The starting design was a 73-residue helical minibinder against nuclear transport factor 2 from Acytosteliaceae.

Target sequence: MSADQISRQFLEHYYNTFDADRKALAPLYTPQSVLTWEGKAIQGKDNIINHVSSLPFQNVKRRLNTLDYQPTSNGLMIMATGDLSIDGGNPMKFTHIFHLVNNAGAFNLMNEFLRLNLE

Starting design: GYSEEEKREVERELLEDAARIARRRGLELDEEVAEFVRQLFRQYVAMSGSIPLERFRRRAARALRREIEKYLQ

Predicted starting complex, target first:
């Protein structure tokens, strides 16, 4: 698969999983993974899953506006921008960045940033 | 997270900012605008509930004010 295909399939999987059951994202992460969520760094699979599972909302609606990706020496960097709304609210701009590392044909999500573009 | 009182205080401040912005533009803060502000605030809290309160207040004052001003244009 091309980097474009991998990026698009990953985002579809990530967001579908996030929206259905956030705890099901766990297989993507490792003990070394880091999520920076609105400026707070959260290290490790268990801590990351606890964070996303505890967010106090039920429904997210997204519109992806841009998708960029770069192959790296050990994986793939993905940057998505768009709009999201929570529980029927007005859309807010966001940026979501992923670093996938290829380990024997399986990708691990090693670095991730989620930022609301309010600044 | 934040206490209900802390959330109400920040929300009140945002509504006051929205009223001031509306007045400068010859408008009034009607219920449609107030509900926009409340929804924006609820979303921001839901996404930012783990950051320290003082940082939350600074971000709310700066970033959310900008969104309110865009809405009122």
């Amino acid at each position: 698969m091309s980097a474009d295909q991998i990026s698009r399939q990953f985002l579809e999987h990530y967001y579908n999983t996030f929206d259905a059951d956030r705890k099901a994202l766990a297989p993507l992460y490792t003990p070394q993974s880091v999520l920076t969520w609105e400026g707070k760094a959260i290290q490790g699979k268990d801590n990351i899953i606890n964070h996303v599972s505890s967010l106090p909302f039920q429904n997210v609606k997204r519109r992806l506006n841009t998708l960029d990706y770069q192959p790296t020496s050990n994986g793939l960097m993905i940057m998505a921008t768009g709009d999201l709304s929570i529980d029927g609210g007005n859309p807010m701009k966001f940026t979501h960045i992923f670093h996938l590392v290829n380990n024997a044909g399986a990708f691990n999500l090693m670095n991730e940033f989620l930022r609301l573009n309010l600044e | 997270g934040y206490s209900e009182e802390e959330k109400r205080e920040v929300e009140r401040e945002l509504l006051e900012d929205a009223a001031r912005i509306a007045r400068r533009r010859g408008l009034e803060l009607d219920e449609e605008v107030a509900e926009f502000v409340r929804q924006l605030f609820r979303q921001y809290v839901a996404m930012s509930g783990s950051i320290p309160l003082e940082r939350f207040r600074r971000r709310a004052a700066r970033a959310l004010r900008r969104e309110i001003e865009k809405y009122l244009q």

All structures were predicted and all binding changes came from a computational assessment of those interfaces; nothing was measured.

The binder sat on the target with its second and third helices. On helix 2, Met47 lay among the target's hydrophobic Trp37, Phe57, Ile86 and Leu116, with a backbone hydrogen bond to Trp37. The binder's Gln43 hydrogen-bonded to the target backbone at Ile86 and Asn90, its Phe36 rested on target Asn90, and its Tyr44 on target Leu118.

On helix 3, Arg59 formed salt bridges with target Glu38 and Glu119, though it also lay near the target's positively charged Arg115. The binder's Arg66 hydrogen-bonded to the backbone of target Glu119, while its Ala63 and Glu67 leaned against target Leu118.

## Variant 1: L40D and Y44L

In the model, L40D and Y44L together made the binder stickier toward the target. Leu44 kept the tyrosine's contact with target Leu118, and Asp40 only grazed target Asn90. Nearby, the binder's Met47 reached target Leu84, and its Ser48 gained packing and a hydrogen bond with target Glu38. A smaller residue at 44 may have let helix 2 settle more closely, although neither mutation was tested alone. This variant became the baseline.

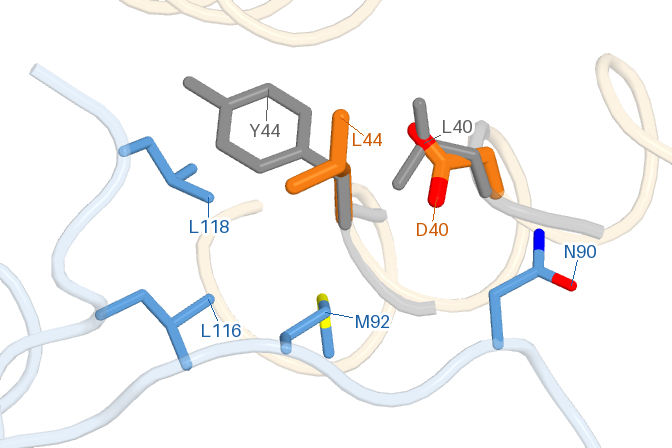
Y44L and L40D near target Asn90, Met92, Leu116 and Leu118, with old side chains in gray, new ones in orange and target residues in blue. In every panel, a dashed line is a polar contact in that particular model; the description keeps to bonds found in a majority of the models.

## Variant 2: F36I, Q39R and A46P

Carrying F36I, Q39R and A46P, the binder was predicted to interact far more weakly than the baseline. Its Phe36 had contacted target Asn90 and its Ala46 target Pro56, but the variant could not be placed reliably, so new contacts were unknown. Proline lacks the backbone amide hydrogen that a helix uses, making A46P a plausible but unproven cause.

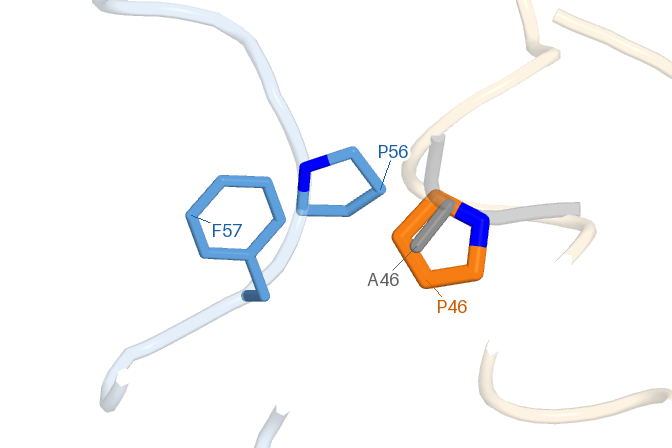
A46P beside target Pro56 and Phe57.

## Variant 3: S48H and R62N

The S48H and R62N variant reduced predicted binding relative to the baseline. His48 preserved the serine's hydrogen bond and packing with target Glu38. Arg62, however, had formed a salt bridge with target Glu119, which the shorter, neutral asparagine hardly reached. The binder's Met47 also lost target Leu84. The missing charge pair seemed the likeliest cost.

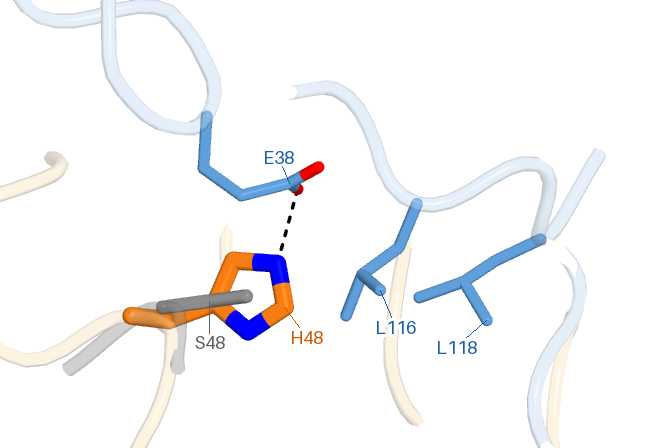
S48H with target Glu38, Leu116 and Leu118.

## Variant 4: L44Y and R59L

With L44Y and R59L, computed binding came out far weaker than for the baseline. Leu59 lay against target Glu119 but could replace neither the arginine's salt bridges nor its hydrogen bond to the backbone of target Leu116. The binder's Ser48 also let go of target Glu38. Tyr44 added contact with target Leu116, apparently too little to offset the lost polar network.

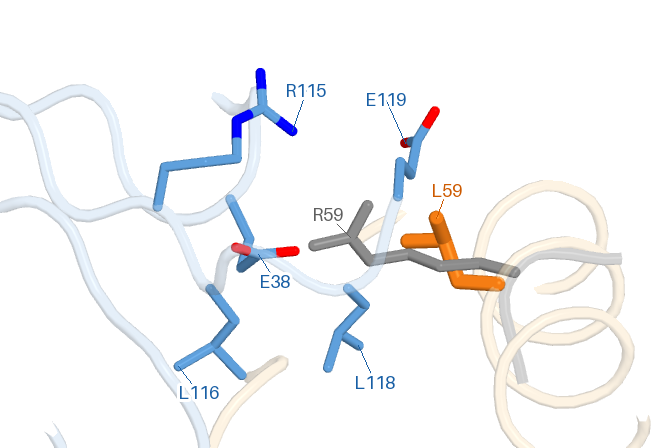
R59L among target Glu38, Arg115, Leu116, Leu118 and Glu119.

## Variant 5: Q39L, L44Y and R62D

The predicted effect of Q39L, L44Y and R62D on binding was strongly detrimental. Binder position 39 stayed marginal, and Tyr44 added contact with target Met92. Asp62 lost the salt bridge to target Glu119, and the binder's Ser48 lost its hydrogen bond to target Glu38. An acid in place of arginine probably suited this acidic patch poorly, though the tyrosine may have contributed.

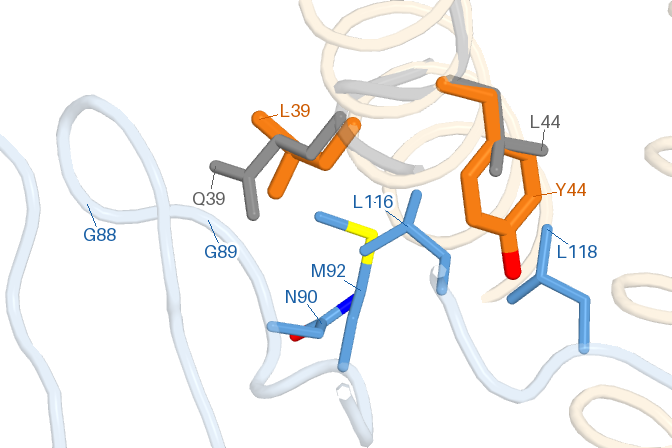
L44Y and Q39L with target Gly88, Gly89, Asn90, Met92, Leu116 and Leu118.

## Variant 6: L44H and R62Y

Making L44H and R62Y was predicted to compromise binding. Both new rings rested on target Leu118, but Tyr62 gave up the salt bridge to target Glu119. The binder's Arg55 picked up that glutamate, while its Arg59 lost the hydrogen bond to the backbone of target Leu116. A substitute charge pair apparently could not make up for these changes.

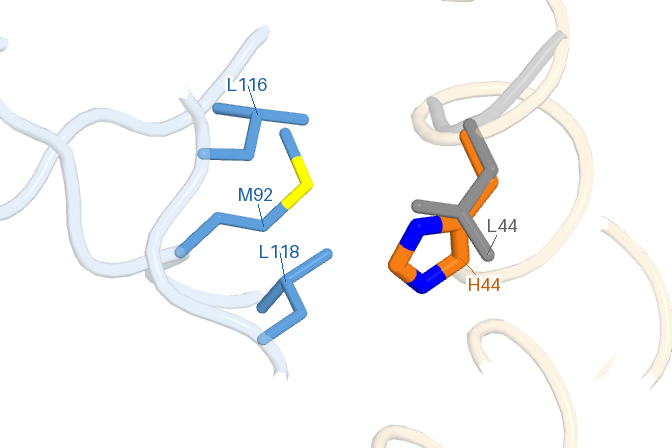
L44H beside target Met92, Leu116 and Leu118.

## Variant 7: M47L

M47L alone left the modelled binder less sticky toward the target. Leucine kept the backbone hydrogen bond to target Trp37 and still touched target Phe57, Ile86 and Leu116, but no longer packed against Trp37 or Leu84. Since both side chains are hydrophobic, shape was the likely difference: unbranched, flexible methionine can extend into corners that leucine cannot.

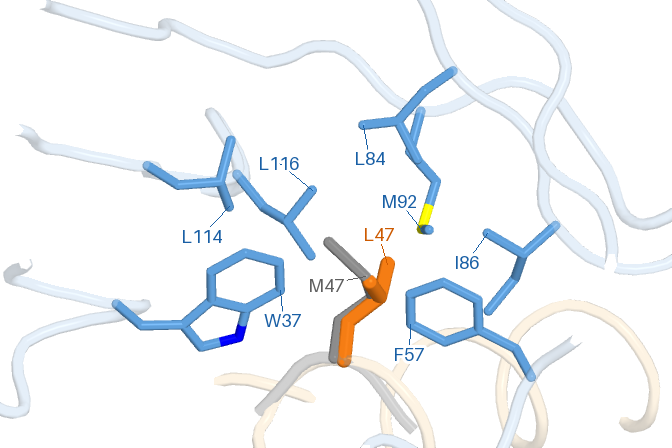
M47L among target Trp37, Phe57, Leu84, Ile86, Met92, Leu114 and Leu116.

## Variant 8: L27E, L29F and I68L

Carrying L27E, L29F and I68L, the binder roughly matched the baseline in predicted binding. Its loop positions 27 and 29 and helix 3 position 68 had no persistent contact with the target before or after, consistent with the lack of effect. The mutations were not kept.

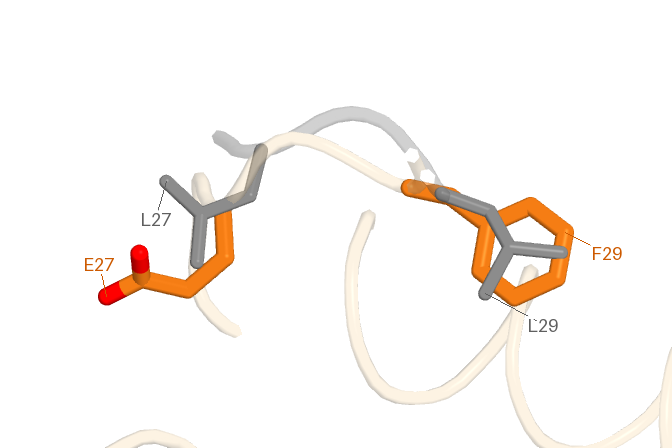
L27E and L29F, with no target residue close enough to be drawn.

## Variant 9: Q39L, L44F and I51T

Relative to the baseline, the Q39L, L44F and I51T variant lowered predicted binding. Each new side chain gained something: Leu39 met target Gly89, Phe44 added target Leu116, and Thr51 hydrogen-bonded to target Glu38. Yet the binder's unmutated Arg59 lost its salt bridge to that glutamate and its hydrogen bond to the target backbone. The new contacts seem to have displaced more valuable ones.

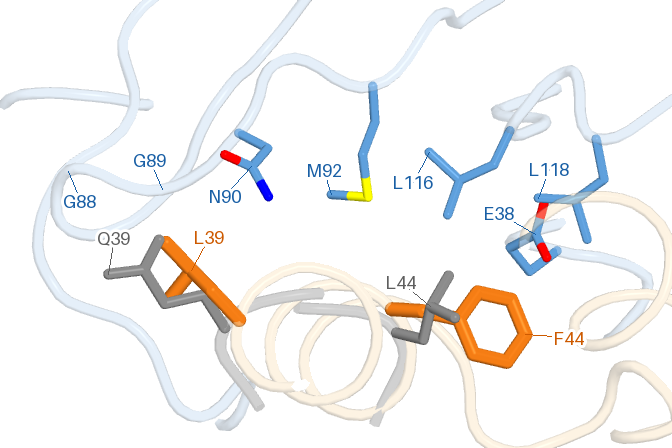
L44F and Q39L with target Glu38, Gly88, Gly89, Asn90, Met92, Leu116 and Leu118.

## Variant 10: Q43T and R59Y

With Q43T and R59Y, modelled binding came out weaker than for the baseline. Thr43 still touched target Ile86 and Met92 but lacked the glutamine's hydrogen bonds. Tyr59 traded the arginine's salt bridges for packing on target Leu118, and the binder's Ser48 lost target Glu38. The resemblance to variant 4 pointed toward position 59, without separating the two mutations.

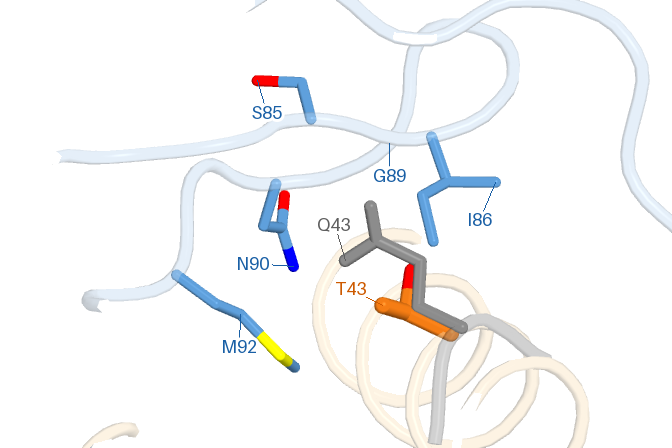
Q43T near target Ser85, Ile86, Gly89, Asn90 and Met92.

## Variant 11: D40Q and A46V

The computed effect of D40Q and A46V on binding was about neutral. Gln40 remained at the fringe of the interface. Val46 extended the alanine's contact with target Pro56 to Phe57 and Ile86, but the binder's Met47 lost target Phe57. Valine may simply have taken over surface that its neighbor already covered. The baseline stayed unchanged.

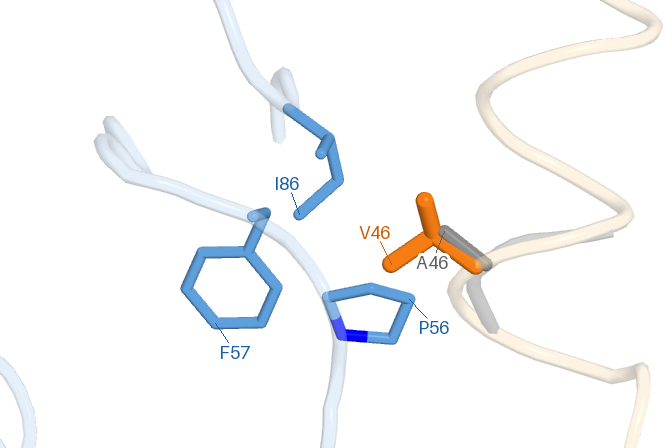
A46V beside target Pro56, Phe57 and Ile86.

## Variant 12: S48H, A63F and R66F

Introducing S48H, A63F and R66F was predicted to impair binding. His48 held on to target Glu38 and Phe63 to target Leu118, while Phe66 replaced a hydrogen bond to the backbone of target Glu119 with packing. Elsewhere, the binder's Met47 lost target Phe57 and Leu84, and its Arg59 switched backbone partners from target Leu116 to Glu38. The added rings may have shifted how the binder was seated.

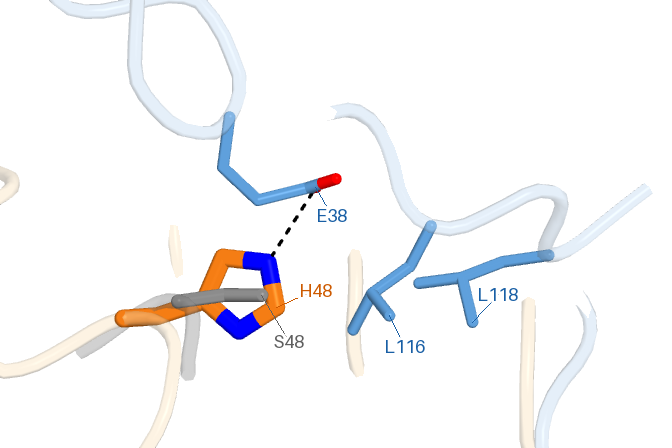
S48H near target Glu38, Leu116 and Leu118.

## Variant 13: A46V and S50E

In the prediction, A46V and S50E rendered the binder less sticky. Glu50, in a binder loop, made a salt bridge with target Lys40, which serine had only brushed. Val46 again reached target Phe57, but the binder's Met47 lost both that residue and target Leu84, and its Ser48 stopped packing on target Glu38. A peripheral salt bridge was perhaps worth less than this central packing.

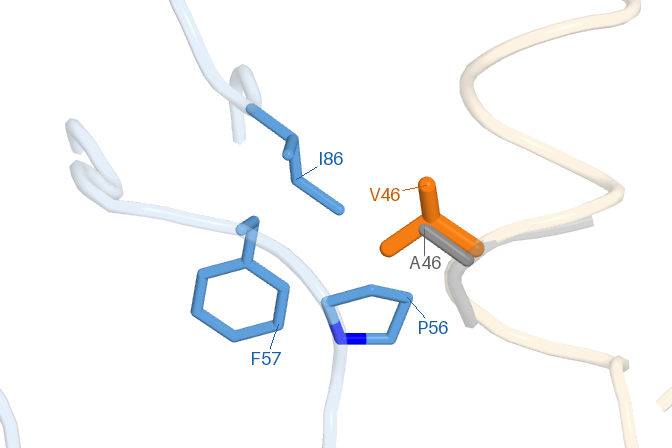
A46V with target Pro56, Phe57 and Ile86.

## Variant 14: Q43H, R59Y and R62E

Carrying Q43H, R59Y and R62E, the binder had a far weaker computed interaction than the baseline. No dependable bound arrangement emerged, so new contacts could not explain the result. Removing both binder arginines that paired with target Glu119, and adding a negative charge, plausibly turned attraction into repulsion. The part played by His43 was unknown.

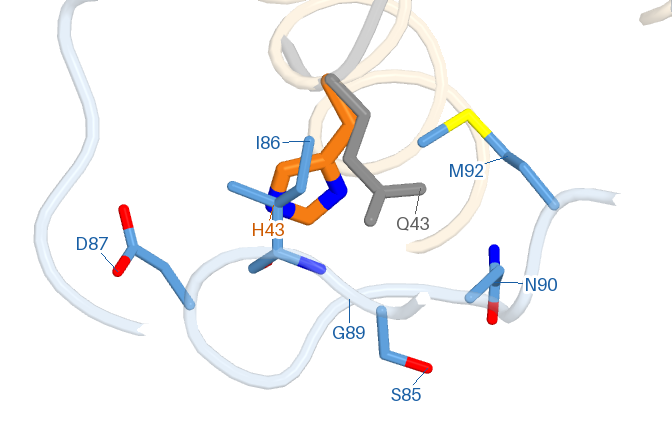
Q43H near target Ser85, Ile86, Asp87, Gly89, Asn90 and Met92.

## Variant 15: R59W

The R59W variant greatly reduced predicted binding relative to the baseline. Tryptophan spread across target Glu38, Leu116, Leu118 and Glu119, but the arginine's salt bridges and hydrogen bond disappeared, as did the hold of binder Ser48 on target Glu38. This single mutation isolated the importance of Arg59, and suggested that broad packing could not stand in for charge and hydrogen bonding between two acids.

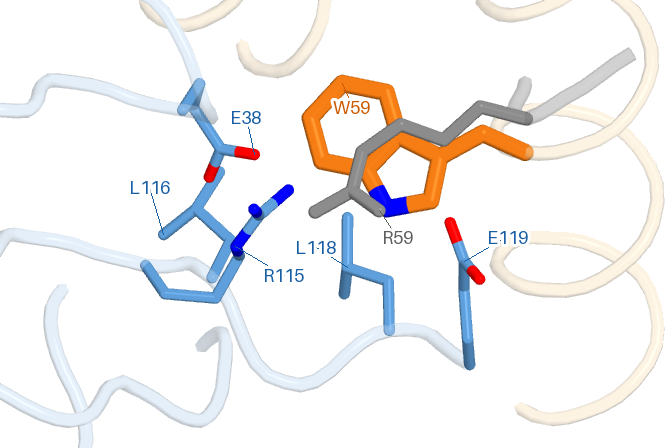
R59W among target Glu38, Arg115, Leu116, Leu118 and Glu119.

## Variant 16: E67R

With E67R, predicted binding came out far stronger than for the baseline. There, Glu67 had no lasting target contact, whereas arginine hydrogen-bonded to the backbone of target Pro91 and lay along target Met92. The binder's Asp40 and Leu44 also closed onto that methionine, although its Met47 lost target Leu84. Arginine probably suited the site because it has a long aliphatic stem and, unlike glutamate, can donate hydrogen bonds to a backbone carbonyl. E67R joined the baseline.

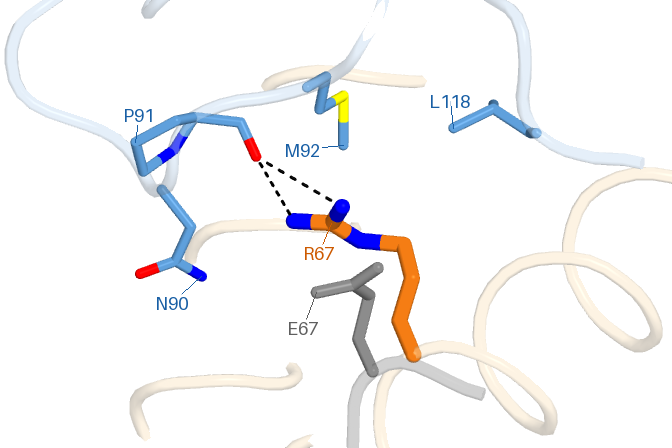
E67R with target Asn90, Pro91, Met92 and Leu118.

## Variant 17: F36Y, Q43A and R66H

The modelled effect of F36Y, Q43A and R66H on binding was favorable against the new baseline. Tyr36 kept the phenylalanine's contacts with target Asn90. Ala43 gave up the glutamine's hydrogen bonds and touched only target Met92. His66 packed on target Glu119, which Arg66 had by then only skimmed, and the binder's Arg62 gained packing there too. The contacts did not clearly explain the gain, but they showed that the hydrogen bonds of Gln43 were dispensable in this setting. All three mutations were kept.

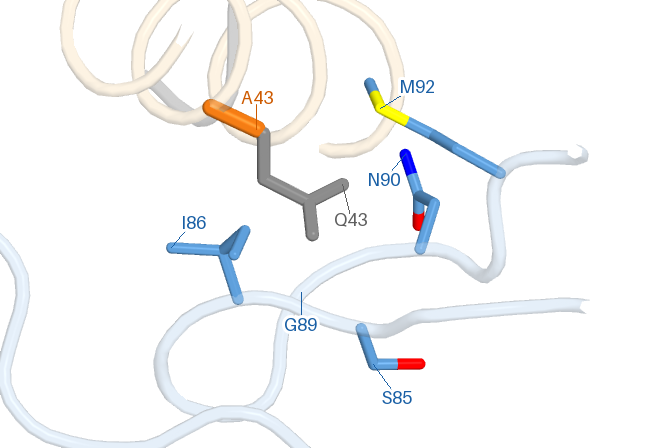
Q43A near target Ser85, Ile86, Gly89, Asn90 and Met92.

## The final design

Variant 17 was the best design overall, carrying F36Y, L40D, Q43A, Y44L, R66H and E67R. Its interface was predicted with confidence, and its computed binding was far better than that of the starting design.

Final sequence: GYSEEEKREVERELLEDAARIARRRGLELDEEVAEYVRQDFRALVAMSGSIPLERFRRRAARALRHRIEKYLQ

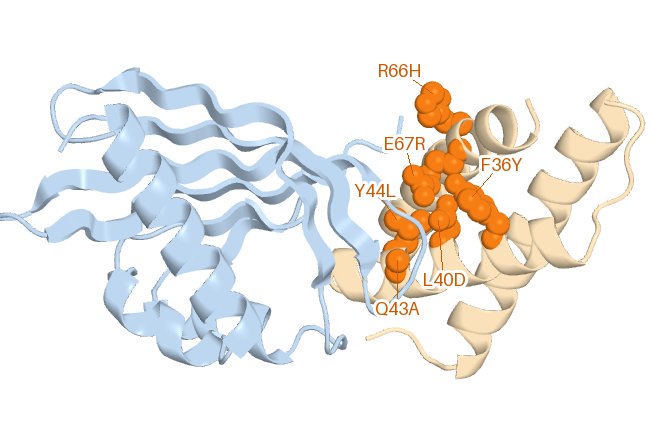
The whole final complex, with the target in pale blue, the binder in pale orange and side chains that differ from the start as orange spheres.

## What this target wants

The predictions favored three binder side chains most clearly, each supported by a single mutation: flexible methionine at 47 for the hydrophobic pocket around target Trp37, arginine at 59 between target Glu38 and Glu119, and arginine at 67 reaching target Pro91 and Met92.

Combined mutations gave less direct support to binder Arg62 as another partner for target Glu119, to Ser48 as a small hydrogen-bond donor for target Glu38, and to leucine over an aromatic ring at binder position 44. Alanine sufficed at 43 alongside Tyr36 and His66.

The predictions argued against neutral replacements at binder position 59, neutral or acidic ones at 62, leucine at 47 and, tentatively, proline within helix 2. Added bulk or peripheral contacts brought no predicted benefit when they came at the expense of the binder's arginine network or the packing of its Met47 against target Phe57.